Biochemist: The target is a phage protein from Lachnospira, possibly one domain of it: MRVEFSNGNGKRVFISEVNNVDDAISDMSDYMENHRFNAMHMKARQLDNEWKIDVGSWTEFFYVSDYKDKDVDELKSALVEFNKYLQF

The starting design is a 65-residue minibinder: SLLAALAAFKAEIESNPGMSADEAREKAREFVKRIKEQFGSPSNEDLIRVIIAVPAIVFRYNRQQ

The two are predicted to dock like this:
């Protein structure tokens, strides 16, 4: 499973390659903390070959690719749970 | 400091096995309330750390239970 980031300038930054959904979410969270992003939510939209992760920004997105069919529903479920914690 | 408080919160959550998901969430809510009161108007950096780090700690804990 491959995790990337884009700030809307047309370039993608490699974040990590991980073996599960929880590590993908952890690495995205760590990246946001280290780069001082505000995350309003983390919502996945499935594209043809990847997931586009909306963090509430107009230009900033994470991308998750190279996943198996079983990871699709798990990613959605894990992000729903994570979003419950962003509402403090 | 806020980073020291965050480290202590992380240790408190991770050292308490068998805590329910709702209990961990309530402790996180109380922690966020406490740091807002103690630090007043935190900087953008401090706010970003709370917004992401506290949810990530609780998420990881609840996924491991």

Structural biologist: All structures and outcomes here are computed predictions, not experimental measurements.

Biochemist: In the first trial, does the binder with F59->K/R60->Q hold the target more tightly or more loosely than the start?

Structural biologist: More loosely, by prediction. Binder helix 3 loses an aromatic ring, and a positive charge shifts by one position. Neither design has a reliable pose, so contacts cannot explain the loss.

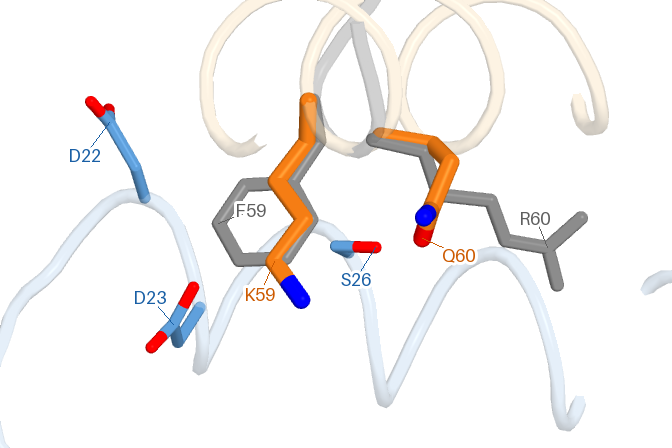
F59->K/R60->Q near target D22, D23 and S26, with the old binder laid onto the new pose, old side chains gray, new ones orange and target residues blue. Throughout, dashed lines are the polar contacts of just the one model drawn; the text counts only contacts that most of the models share.

Biochemist: Does R63->M make a better or a worse binder?

Structural biologist: A worse one, as modelled. A charge near the end of helix 3 gives way to a hydrophobic side chain, but the placement remains too uncertain to say why that matters.

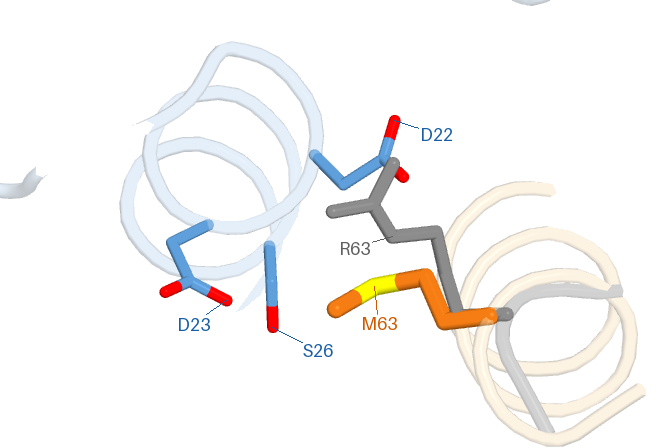
R63->M near target D22, D23 and S26, with the old binder laid onto the new pose.

Biochemist: What's the likely effect of E45->S/I48->Q?

Structural biologist: No real change is predicted. Both helix 3 positions become neutral and polar, with no dependable contacts before or after. The start remains the best design so far.

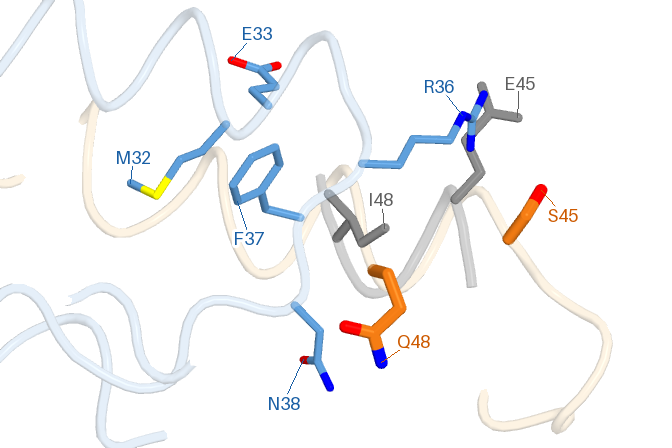
E45->S/I48->Q with target M32, E33, R36, F37 and N38.

Biochemist: Is R60->F a gain, a loss or neutral?

Structural biologist: Neutral, in the prediction. The new ring on helix 3 lies against target D22, I25 and S26, whereas the arginine had no reliable placement. Those contacts bring no advantage, and the replacement is dropped.

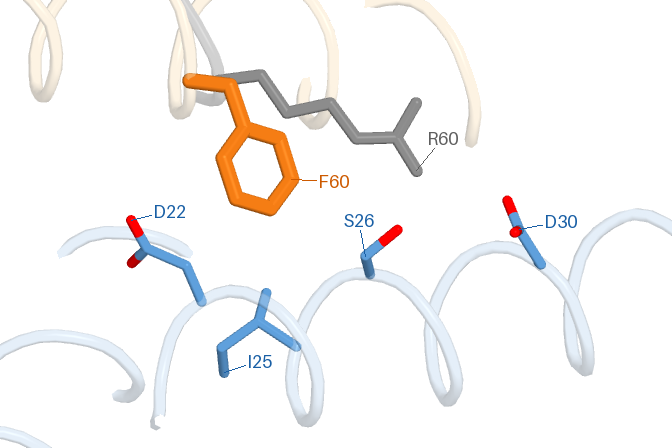
R60->F with target D22, I25, S26 and D30.

Biochemist: How does I51->V/R60->Y look?

Structural biologist: Poor; predicted binding deteriorates. Helix 3 gets a shorter hydrophobic side chain and trades a charge for a ring. Without a trustworthy pose, the cause stays open.

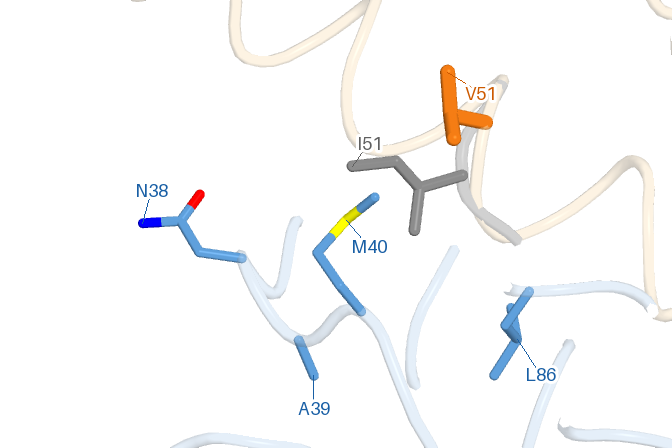
I51->V with target N38, A39, M40 and L86.

Biochemist: Good or bad for binding: E45->D/I52->Q?

Structural biologist: Neither, as computed. Previously unplaced, these helix 3 positions now meet the target: binder D45 rests on target R36, while binder Q52 touches target E33 and N38 and hydrogen-bonds to N38 and the F37 backbone. Even so, the start stays.

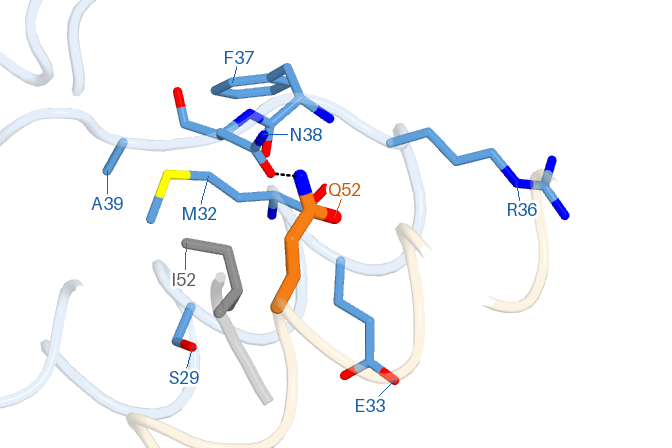
I52->Q with target S29, M32, E33, R36, F37, N38 and A39.

Biochemist: Does R63->W tighten or loosen binding?

Structural biologist: It is predicted to loosen it. Neither pose is dependable, but tryptophan and methionine both fare worse than arginine here, which suggests that the charge is useful.

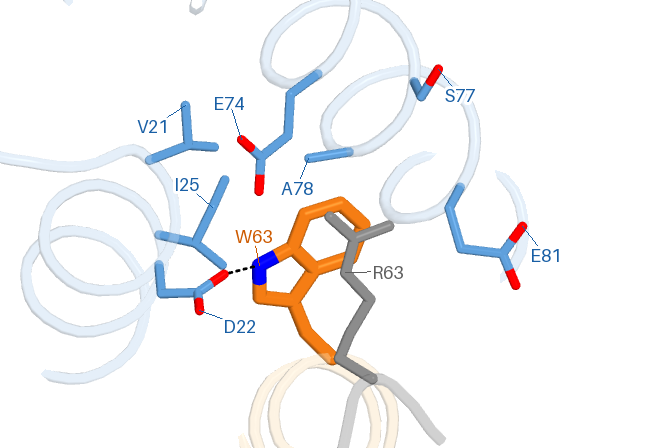
R63->W with target V21, D22, I25, E74, S77, A78 and E81.

Biochemist: Is the binder better or worse with R25->E?

Structural biologist: Far better, by prediction. The arginine version had no settled pose. Now E25, on binder helix 2, forms a salt bridge with target K84 and sits against target Y85 and F88. Reversing the charge plausibly turns repulsion from that lysine into attraction. This becomes the best design so far.

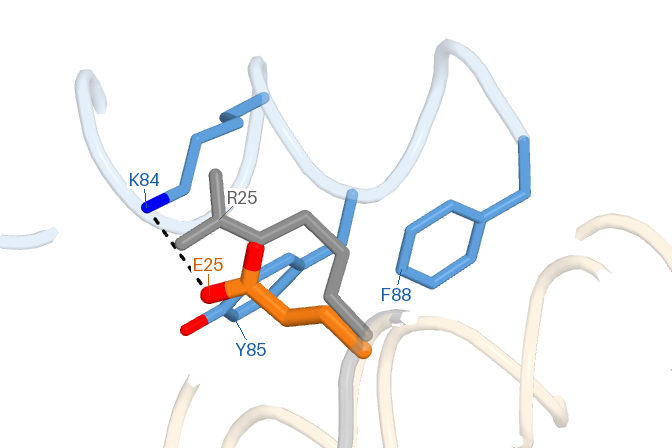
R25->E with target K84, Y85 and F88.

Biochemist: What should I expect from adding I48->R/P55->A?

Structural biologist: A large predicted gain, and both are kept. On helix 3, binder I48 lay against target R36 and F37; the arginine instead hydrogen-bonds to the backbone of target H35. Binder A55 covers target F82, Y85 and L86 just as the proline did, and binder E25 gains a hydrogen bond to target Y85. Removing a proline may steady the helix, but neither replacement is tested alone.

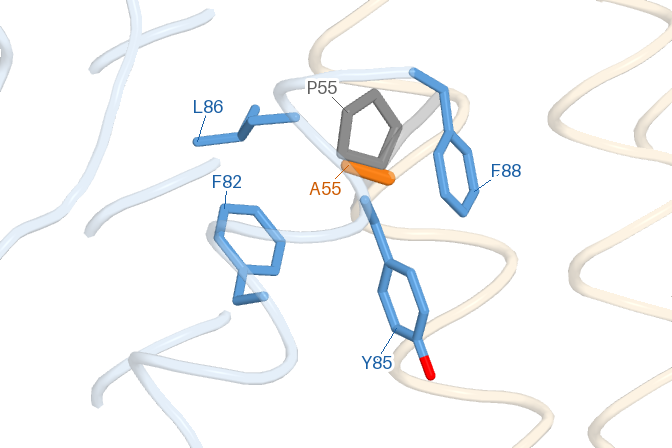
P55->A with target F82, Y85, L86 and F88.

Biochemist: Gain, loss or neutral for E25->K/R49->M/A53->V?

Structural biologist: A large computed loss. Binder K25 still touches target Y85, but the hydrogen bond to it and the salt bridge to target K84 disappear. On helix 3, binder positions 49 and 53 both lose hydrogen bonds with target E33; the methionine only grazes target R36, and the valine leans on E33. Renewed repulsion at position 25 would fit, though all three replacements may contribute.

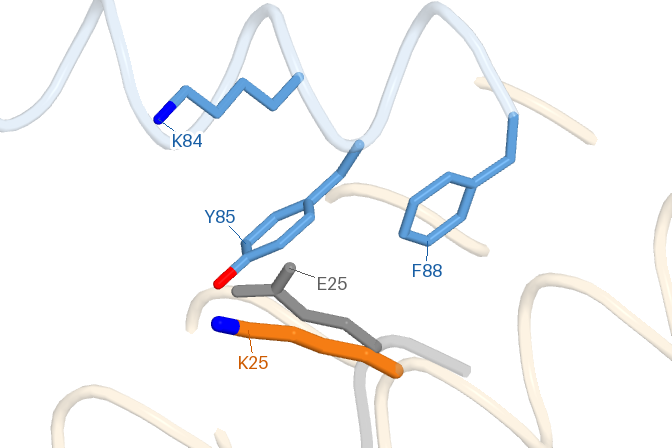
E25->K with target K84, Y85 and F88.

Biochemist: How does binding look with R29->V/E45->D/N62->Y?

Structural biologist: Very poor; it is predicted to fall sharply. Binder position 29, on helix 2, stays against target F88. The shorter acid at binder position 45 loses its salt bridge with target R36, and binder position 62 trades a hydrogen bond to target Y85 for contact with target E81. Those lost polar links may explain it, but their effects cannot be separated.

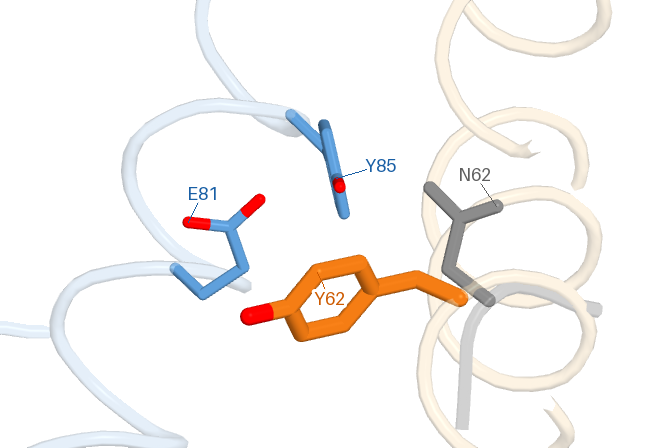
N62->Y with target E81 and Y85.

Biochemist: Is A11->D/V32->I good or bad?

Structural biologist: Neither, as modelled, so it is not kept. Binder position 11, on helix 1, has no persistent target contact either way. At position 32, on helix 2, isoleucine meets target F88 as valine does, so either branched side chain seems adequate.

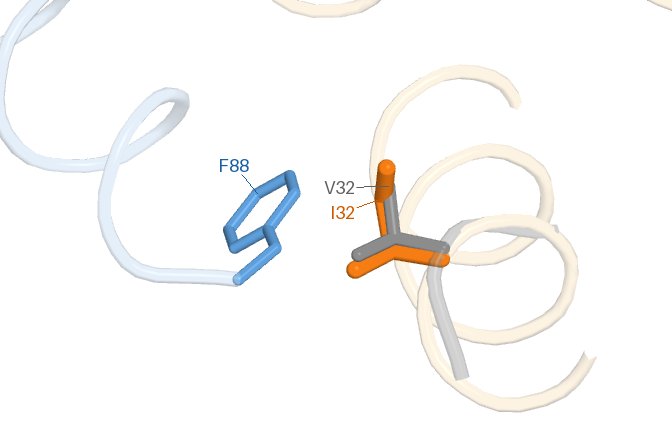
V32->I with target F88.

Biochemist: Does A28->G/E37->R/I52->N bind more tightly or more loosely than the best design so far?

Structural biologist: More tightly, by prediction, and all three carry forward. Binder I52 lay against target S29, M32, E33, M40 and L86. Asparagine instead meets target loop residues N38 and A39, hydrogen-bonding to the A39 backbone. On helix 2, glycine at 28 keeps little of alanine's contact with target F88, and position 37 has no steady partner before or after. An amide may suit that loop's backbone, but the gain belongs to the set.

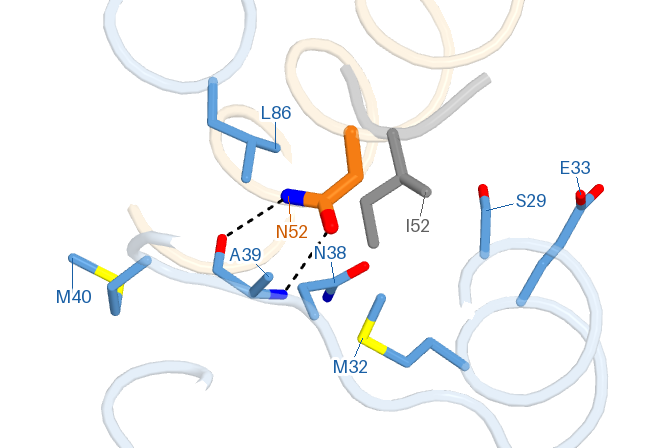
I52->N with target S29, M32, E33, N38, A39, M40 and L86.

Biochemist: Does G28->E give a better or a worse binder?

Structural biologist: A far worse one, as computed. The glycine just brushes target F88, and with glutamate the binder no longer has a reliable pose. A larger, charged side chain probably fits badly beside that ring.

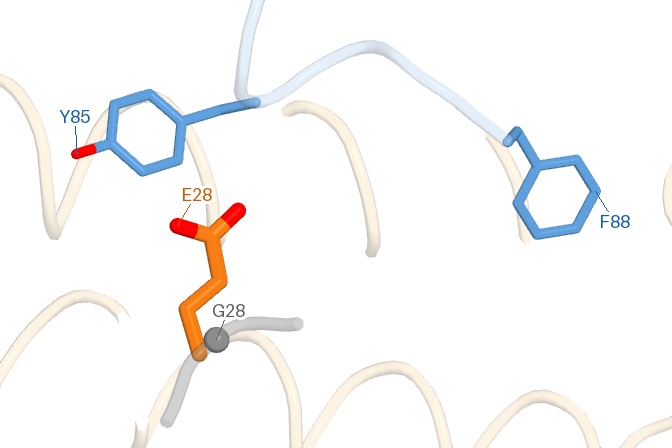
G28->E with target Y85 and F88.

Biochemist: What's the likely effect of G28->W/K36->I?

Structural biologist: A predicted loss. Both helix 2 positions only skimmed target F88; now the tryptophan rests on target Y85 and the isoleucine on F88. Meanwhile, binder E25 and R29 lose their packing against F88, and E25 its packing against target K84. Added bulk may displace useful neighbours, though either replacement could be responsible.

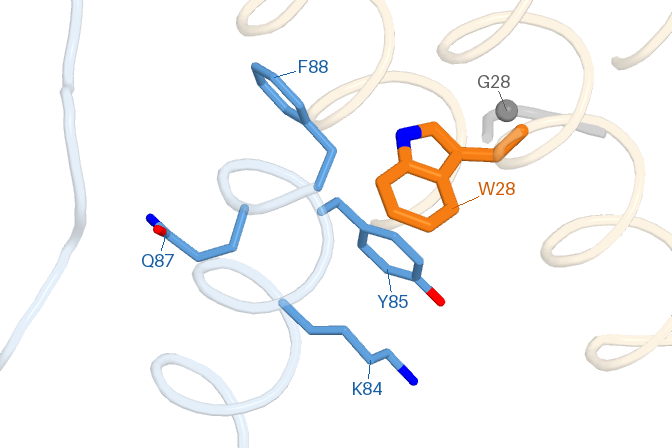
G28->W with target K84, Y85, Q87 and F88.

Biochemist: Would you call D22->E/K33->A/A56->K a gain, a loss or neutral?

Structural biologist: Neutral for predicted binding, so it is not adopted. Binder positions 22 and 33, on helix 2, make no lasting target contact in either form. On helix 3, binder A56 hardly reaches target S29 and F82, while lysine lies against S29 and forms salt bridges with target D30 and E33. The cost of taking those charges out of water may offset their attraction.

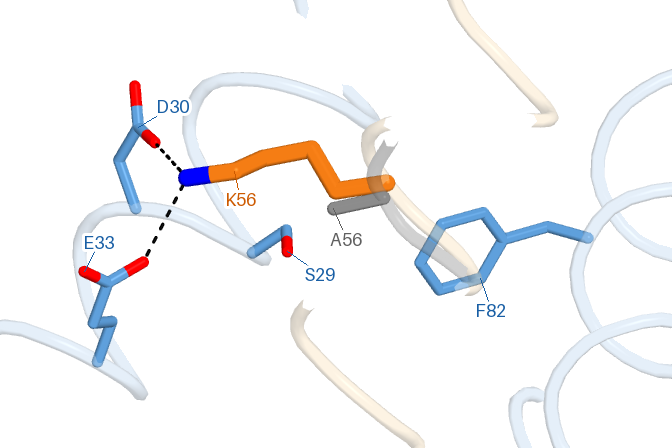
A56->K with target S29, D30, E33 and F82.

Biochemist: Which design is best overall?

Structural biologist: The one carrying R25->E/A28->G/E37->R/I48->R/I52->N/P55->A, predicted to bind far better than the start, with a confidently modelled interface: SLLAALAAFKAEIESNPGMSADEAEEKGREFVKRIKRQFGSPSNEDLRRVINAVAAIVFRYNRQQ

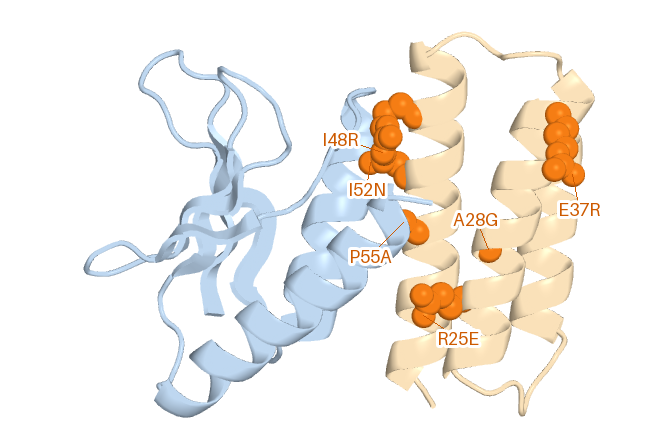
The whole final complex, with the target pale blue, the binder pale orange and side chains that differ from the start as orange spheres.

Biochemist: What does this target want from a binder?

Structural biologist: The predictions favor two helices gathered around the target's hydrophobic C-terminal stretch. On binder helix 2, the clearest preference is glutamate at 25, facing target K84. Binder R29 and V32 cover target F88, with a small residue at 28 leaving room.

On helix 3, they favor hydrophobic side chains at binder I51, V54, A55, V58 and F59, which together cover target I25, F82, Y85, L86 and F88. Polar groups surround that patch. In the final model, binder R48 and N52 hydrogen-bond to the backbone of target A39, binder N62 to target Y85, and binder R60 and R63 pair with the target acids D30, D22 and E81. Support for binder G28, R48, N52 and A55 over the original residues comes only from combined replacements.

The predictions argue against a positive charge at binder position 25, an acid or probably bulk at 28, and hydrophobic replacements at 63. More tentatively, they discourage proline at 55 and giving up F59 or N62. Extra contacts alone, even salt bridges, need not improve predicted binding.